# Side-chain swaps in a minibinder against a beta/gamma crystallin domain protein

The target was a Streptomyces killer toxin-like beta/gamma crystallin domain-containing protein from Streptosporangiaceae.

Target sequence: MKLAFPKVLTASAVALAALVTFTATPAHAIVKVGCNDTNYLWINNNQGQDDHCFAQAGSVGVAIYGVEYIGAGNNNVAITYIDDLGGPEVGMLLGRGDYWVYDRPGHDWIHKITRIRIL

Starting binder sequence: DVEKIKKEAKNVLKLAFIYHKIFAEKGDKEEADKVFDILEQKLDELIKKAKEIEDEDARKKVLKRLQGKRKFIRKMRQVVKKA

This is the structural model for those sequences.
């Protein structure tokens, strides 16, 4: 999958005119927002103590550990995660209004979310 | 016991997500209010049961997670009201 980010936006001074304009050119960038609206992508982690909320289309690498539930809110999202420490990256798709709540016996959370994408 | 309380809280949260979606799409605010009353009442019952857990460490952890879920569900309720 080409989840290419303009990562080189930080790396290449030589393509400066184009790189400078790319910060204004991408129509959207996924942004982390305050968790005050359940219409945002909502990720709860750290034994229920922390919340991370995101809005706008785009993709970003993250390191969110111990995830107990995810609400897609008003978004279609793709989540890349590692279920157990040492395991492989896997994906889940959540449509608008969909959710994921961890309910595997003896296990209360996803080890780590590594990437999120709002479509 | 602790595992039963945790399972019931997860079920309340799942139902809250399901009804949040339904009411966001079909906007019956009076019916939404009744459903969320029932869900919050169940969660308050679980909080009361959790306060009686003998193991202090387990009690504190379970209560913190239940209170977090109650706070989240109340935010869902606010969003449905505005819709």
């Amino acid at each position: 999958m080409k989840l290419a980010f303009p990562k080189v936006l930080t790396a290449s001074a030589v393509a400066l005119a184009a790189l400078v304009t790319f910060t204004a050119t991408p129509a959207h960038a996924i942004v982390k927002v305050g968790c005050n609206d359940t219409n945002y992508l909502w990720i709860n982690n750290n034994q229920g103590q922390d919340d991370h909320c995101f809005a706008q289309a785009g993709s970003v690498g993250v390191a969110i550990y111990g995830v107990e539930y995810i609400g897609a809110g008003n978004n279609n999202v793709a989540i890349t995660y590692i279920d157990d420490l040492g395991g492989p990256e896997v994906g889940m798709l959540l449509g608008r209004g969909d959710y994921w709540v961890y309910d595997r016996p003896g296990h209360d959370w996803i080890h780590k979310i590594t990437r999120i994408r709002i479509l | 016991d602790v595992e039963k309380i945790k399972k019931e809280a997860k079920n309340v949260l799942k139902l809250a997500f399901i009804y949040h979606k339904i009411f966001a799409e079909k906007g019956d605010k009076e019916e939404a209010d009744k459903v969320f009353d029932i869900l919050e009442q169940k969660l308050d019952e679980l909080i009361k049961k959790a306060k009686e857990i003998e193991d202090e460490d387990a009690r504190k952890k379970v209560l913190k997670r239940l209170q977090g879920k109650r706070k989240f569900i109340r935010k869902m309720r606010q969003v449905v009201k505005k819709a």

All structures, and every judgment of whether a swap strengthened, weakened or preserved binding, were computed rather than measured.

1. With K6Q in binder helix 1, the complex was predicted to be about as stable as before. K6 had formed a salt bridge with target D108, whereas the neutral glutamine found no lasting partner, suggesting that this bridge was dispensable. The starting design remained the running best.

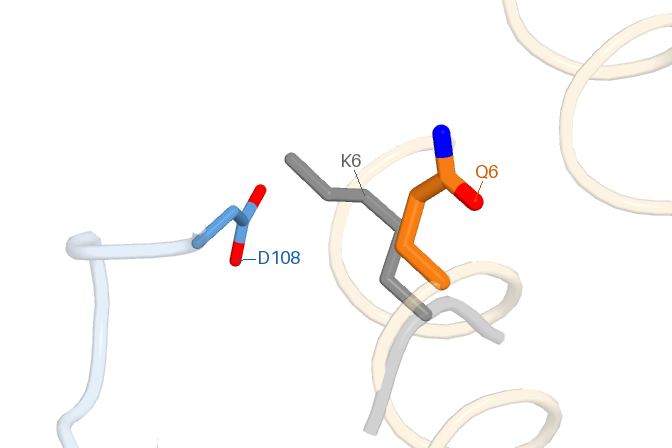
K6Q beside target D108, with the old side chain in gray, the new one in orange and target residues in blue. The close-ups each come from a single predicted structure, whose polar contacts are dashed; the text follows the consensus of the predictions, so the two can differ.

2. For the R65H/M76L variant, predicted binding deteriorated sharply. In binder helix 3, R65 had formed salt bridges with target E68 and D108, but the shorter, mostly neutral histidine lay against target Q47 instead. Binder L76 only grazed target T38, where methionine had packed. The lost charge pairing was a plausible cause, though neither swap was tested alone.

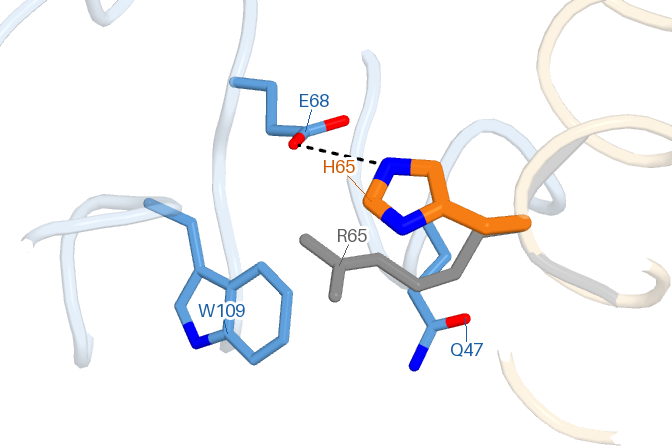
R65H near target Q47, E68 and W109, with the old binder overlaid on the new pose.

3. Variant K6F/R65H was modelled as a severely compromised binder. Both swaps removed positive charges that had paired with target D108, and in the case of binder R65 with target E68 too. The variant could not be placed reliably, so its new contacts were unknown.

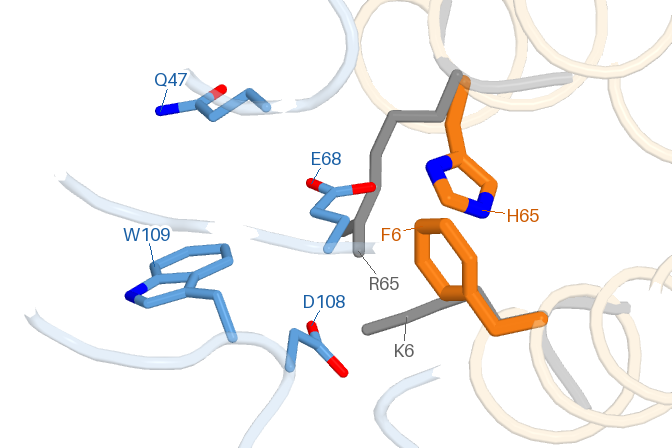
R65H and K6F overlaid on the earlier pose, near target Q47, E68, D108 and W109.

4. The prediction for H20R/R65H was greatly reduced binding. In helix 1, binder R20 rested against target T38, where histidine had made a hydrogen bond. Binder H65 lacked the arginine's salt bridges and only brushed target Q47 and E68. R65H had now accompanied a large loss with different partners, making it the likely common cause.

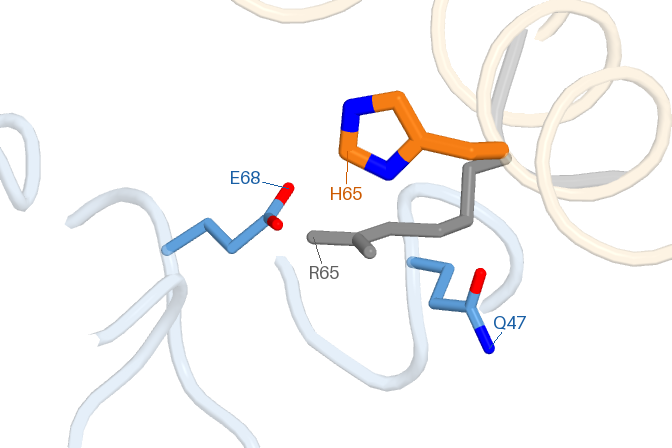
R65H near target Q47 and E68, with the old binder overlaid on the new pose.

5. For K14E/F17I in helix 1, the computed verdict was roughly neutral. Binder position 14 exchanged its packing and a salt bridge with target D103 for a hydrogen bond to target Y99. Binder I17 kept the phenylalanine's contacts with target Y69 and Y99 but lost G71 and V101. The binder also shifted, and new contacts with target T38, Q47 and Q49 may have compensated. The swaps were not kept.

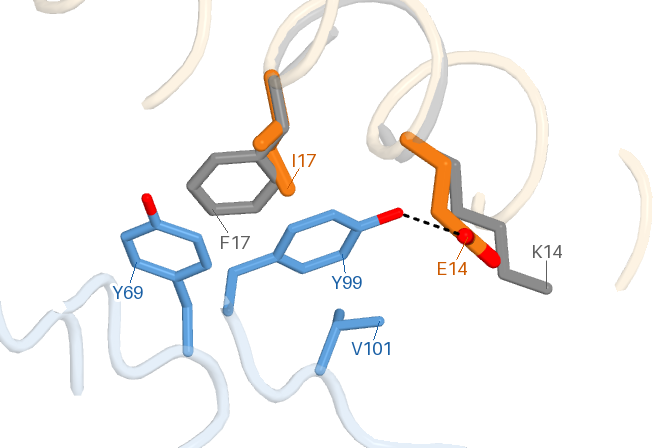
F17I and K14E near target Y69, Y99 and V101, with the old binder overlaid on the new pose.

6. The K21Q mutant was expected to bind far less avidly than the running best. In helix 1, K21 had packed against target G97 and paired with D98, whereas glutamine merely skimmed target T38, G73 and G97. Packing against target V101 and D103 also diminished. The D98 bridge had vanished harmlessly in variant 5, so its loss alone did not explain the result.

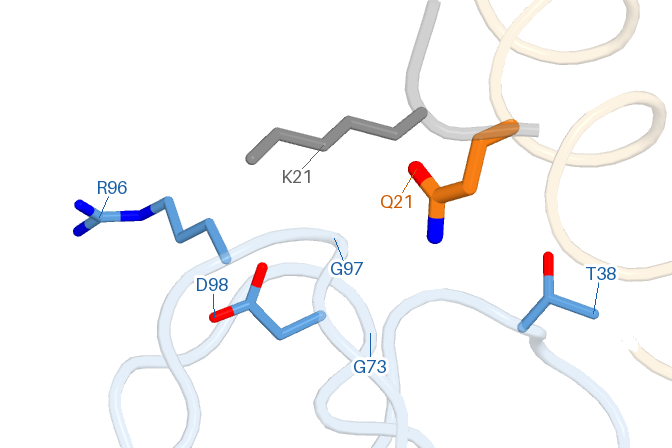
K21Q near target T38, G73, R96, G97 and D98.

7. With K10R in helix 1, the complex was predicted to be more stable. Arginine preserved the packing against target V101 and the hydrogen bond to the Y102 backbone, gave up packing against Y102, and moved the salt bridge from target D108 to D103. Its longer reach and broader charged group may have suited this acidic loop. K10R entered the running best.

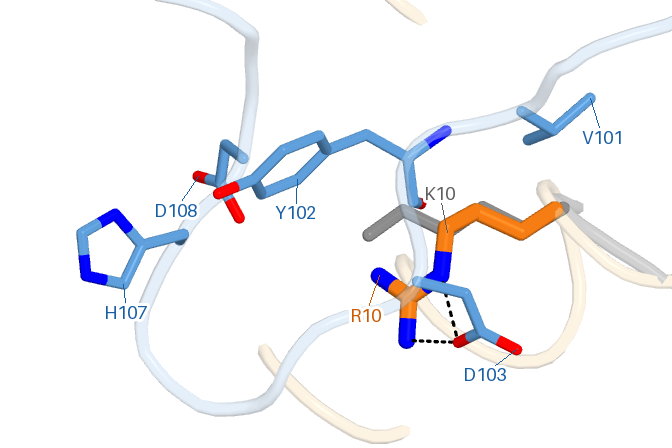
K10R near target V101, Y102, D103, H107 and D108.

8. For the G68A/F72L variant, predicted binding fell steeply. In binder helix 3, G68 had lightly touched target Y69, while F72 had covered target T38, W42 and Y69. No dependable pose emerged, so crowding by the added methyl group and loss of the aromatic ring both remained possible causes.

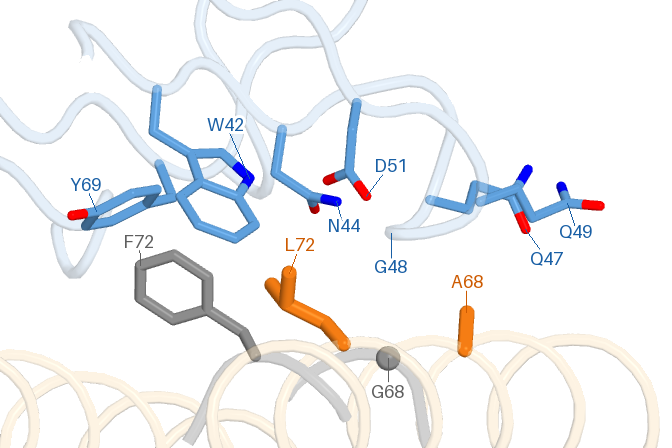
F72L and G68A near target W42, Q47, G48, Q49 and Y69.

9. Variant K61R/R65V was modelled as a much poorer binder. In helix 3, position 61 lost its faint contact with target Q47. Binder V65 still reached Q47 but could not replace the salt bridges to target E68 and D108, and the pose shifted. This again suggested that the acidic pair needed a long, positive side chain.

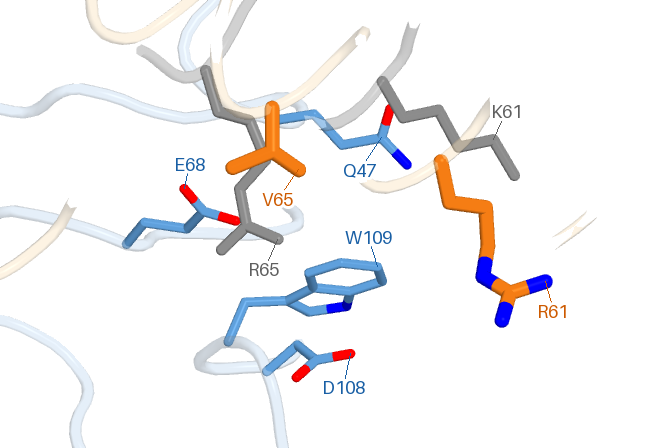
R65V and K61R near target Q47, E68, D108 and W109.

10. The prediction for L13I/K64R was enhanced binding. In helix 1, I13 retained contact with target Y69 but not V101. In helix 3, K64 had simply leaned on target Q49, whereas arginine packed against Q47 and Q49, hydrogen-bonded to N46 and Q47, and made a backbone hydrogen bond to Q49. That polar network may have driven the gain, although the swaps were not separated. Both were carried forward.

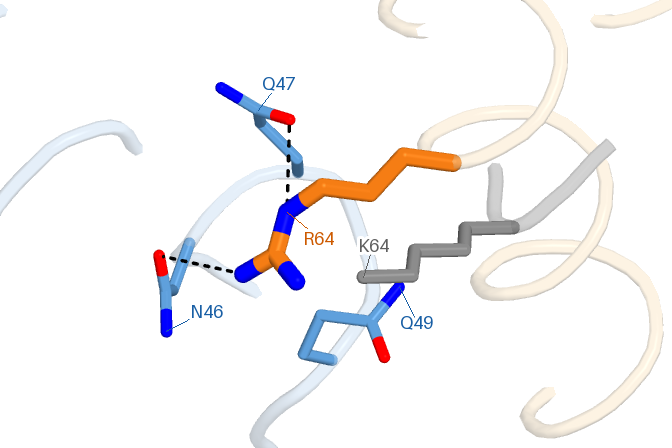
K64R near target N46, Q47 and Q49.

11. For H20Q/A24R in helix 1, the computed verdict was favorable. Binder Q20 lay against target T38, as histidine had in the running best. A24 had lacked a steady partner, but arginine hydrogen-bonded to the backbone of target T38 and G73 and packed against both, as well as N39. Reaching these loops with a long hydrogen-bond donor was the likelier contribution. Both swaps joined the running best.

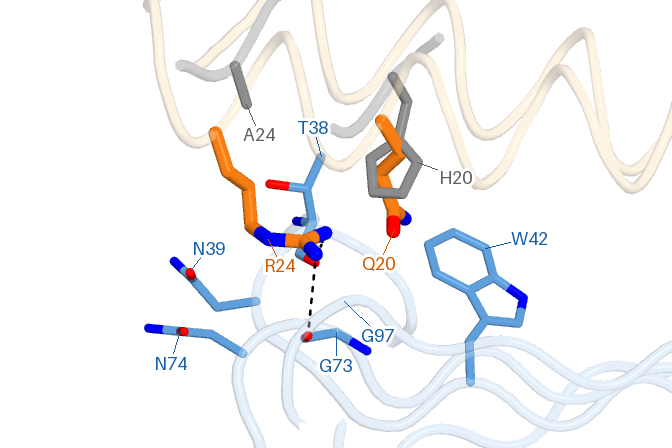
A24R and H20Q near target T38, N39, W42 and G73.

12. The G68S mutant was expected to bind less avidly than the running best. Binder G68 had sat lightly against target Q47, G48, Q49 and Y69. Serine packed against G48, while binder R64 lost its packing on that loop and its backbone hydrogen bond to target Q49. Even a small side chain appeared to disturb the close fit.

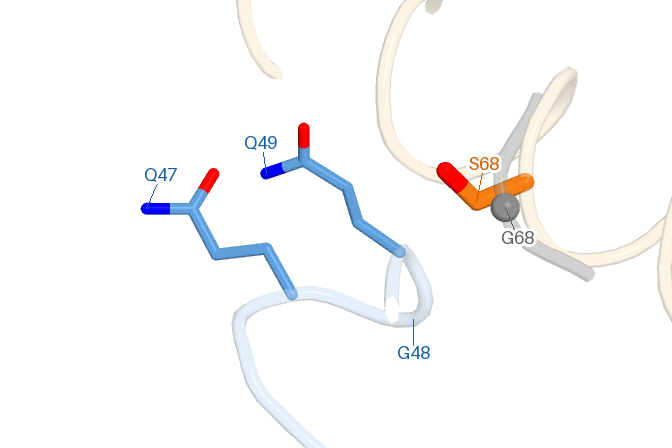
G68S near target Q47, G48 and Q49.

13. With I13A/R65Y, the complex was predicted to be far less stable. Alanine shortened a side chain that had met target Y69, and tyrosine removed the charge that had paired with target E68 and D108. No trustworthy pose was available to explain the loss, but it matched every earlier replacement of binder R65.

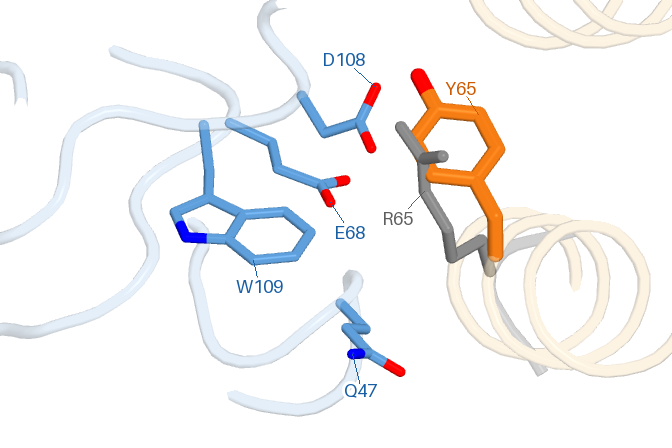
R65Y near target Q47, E68, D108 and W109.

14. For the K61L/F72Y variant, predicted binding deteriorated. Binder L61 made fuller contact with target Q47 than lysine had, and binder Y72 kept the ring's contacts with target W42 and Y69. The contacts did not explain the decline, though burying a hydroxyl or removing a positive charge might have been costly.

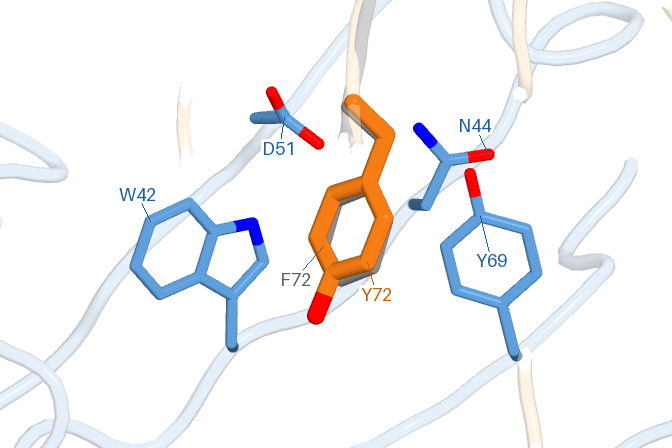
F72Y near target W42, N44, D51 and Y69.

15. Variant R64Y was modelled as roughly equivalent to the running best. Tyrosine lost the hydrogen bond to target Q47 but preserved the packing against Q47 and Q49 and the backbone hydrogen bond to Q49. Covering this loop therefore seemed to matter more than charge. Arginine was retained.

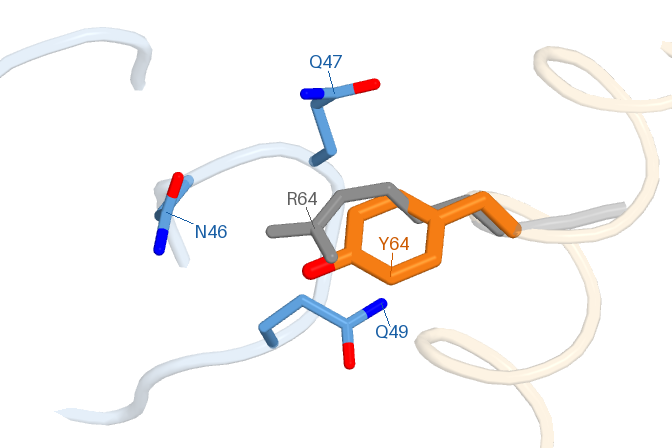
R64Y near target N46, Q47 and Q49.

16. The prediction for I13F/R24E was much weaker binding. The bulkier binder F13 met target V101 instead of Y69, and neighboring helix 1 contacts rearranged. Binder E24 hydrogen-bonded to target T38 but lost the arginine's packing and its bond to the G73 backbone, perhaps because glutamate cannot donate to backbone carbonyls. Either swap could have been responsible, and neither was kept.

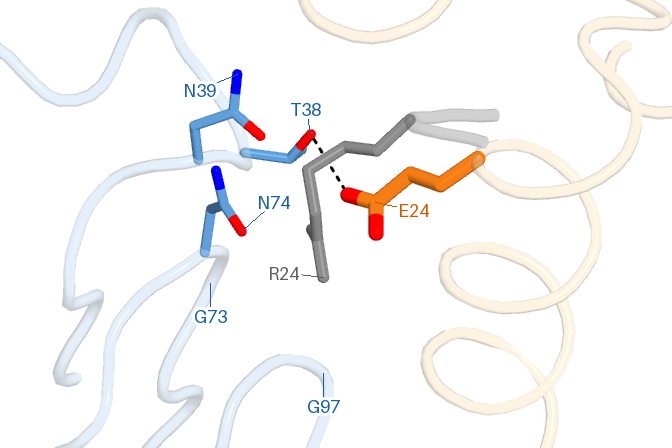
R24E near target T38, N39, G73, N74 and G97.

The best design overall was variant 11, which carried K10R, L13I, H20Q, A24R and K64R and was predicted to bind far better than the starting design.

Final binder sequence: DVEKIKKEARNVIKLAFIYQKIFREKGDKEEADKVFDILEQKLDELIKKAKEIEDEDARKKVLRRLQGKRKFIRKMRQVVKKA

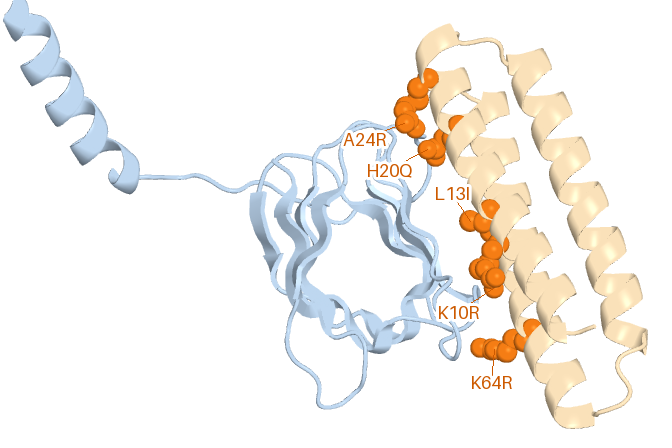
The final complex, with the target in pale blue, the binder in pale orange and side chains that differ from the start as orange spheres.

The predictions favored a hydrophobic center surrounded by long, mostly positive side chains. Binder I13, F17, I18 and F72 covered the target's aromatic W42, Y69 and Y99. Around them, the favored design placed arginine at binder position 65 for target E68 and D108, at 10 beside target V101 and D103, and at 24 for the backbone of target T38 and G73. Lysine was preferred to glutamine at position 21, while position 64 accepted either arginine or tyrosine against target Q47 and Q49.

The predictions most consistently disfavored replacing binder R65, although it was never swapped alone. K21Q and G68S were each unfavorable in isolation, the latter arguing for glycine where helix 3 approached the target loop. Leucine or tyrosine at 72, alanine or phenylalanine at 13, and glutamate at 24 were disfavored only within paired swaps, whereas K6Q and the K14E/F17I pair were tolerated.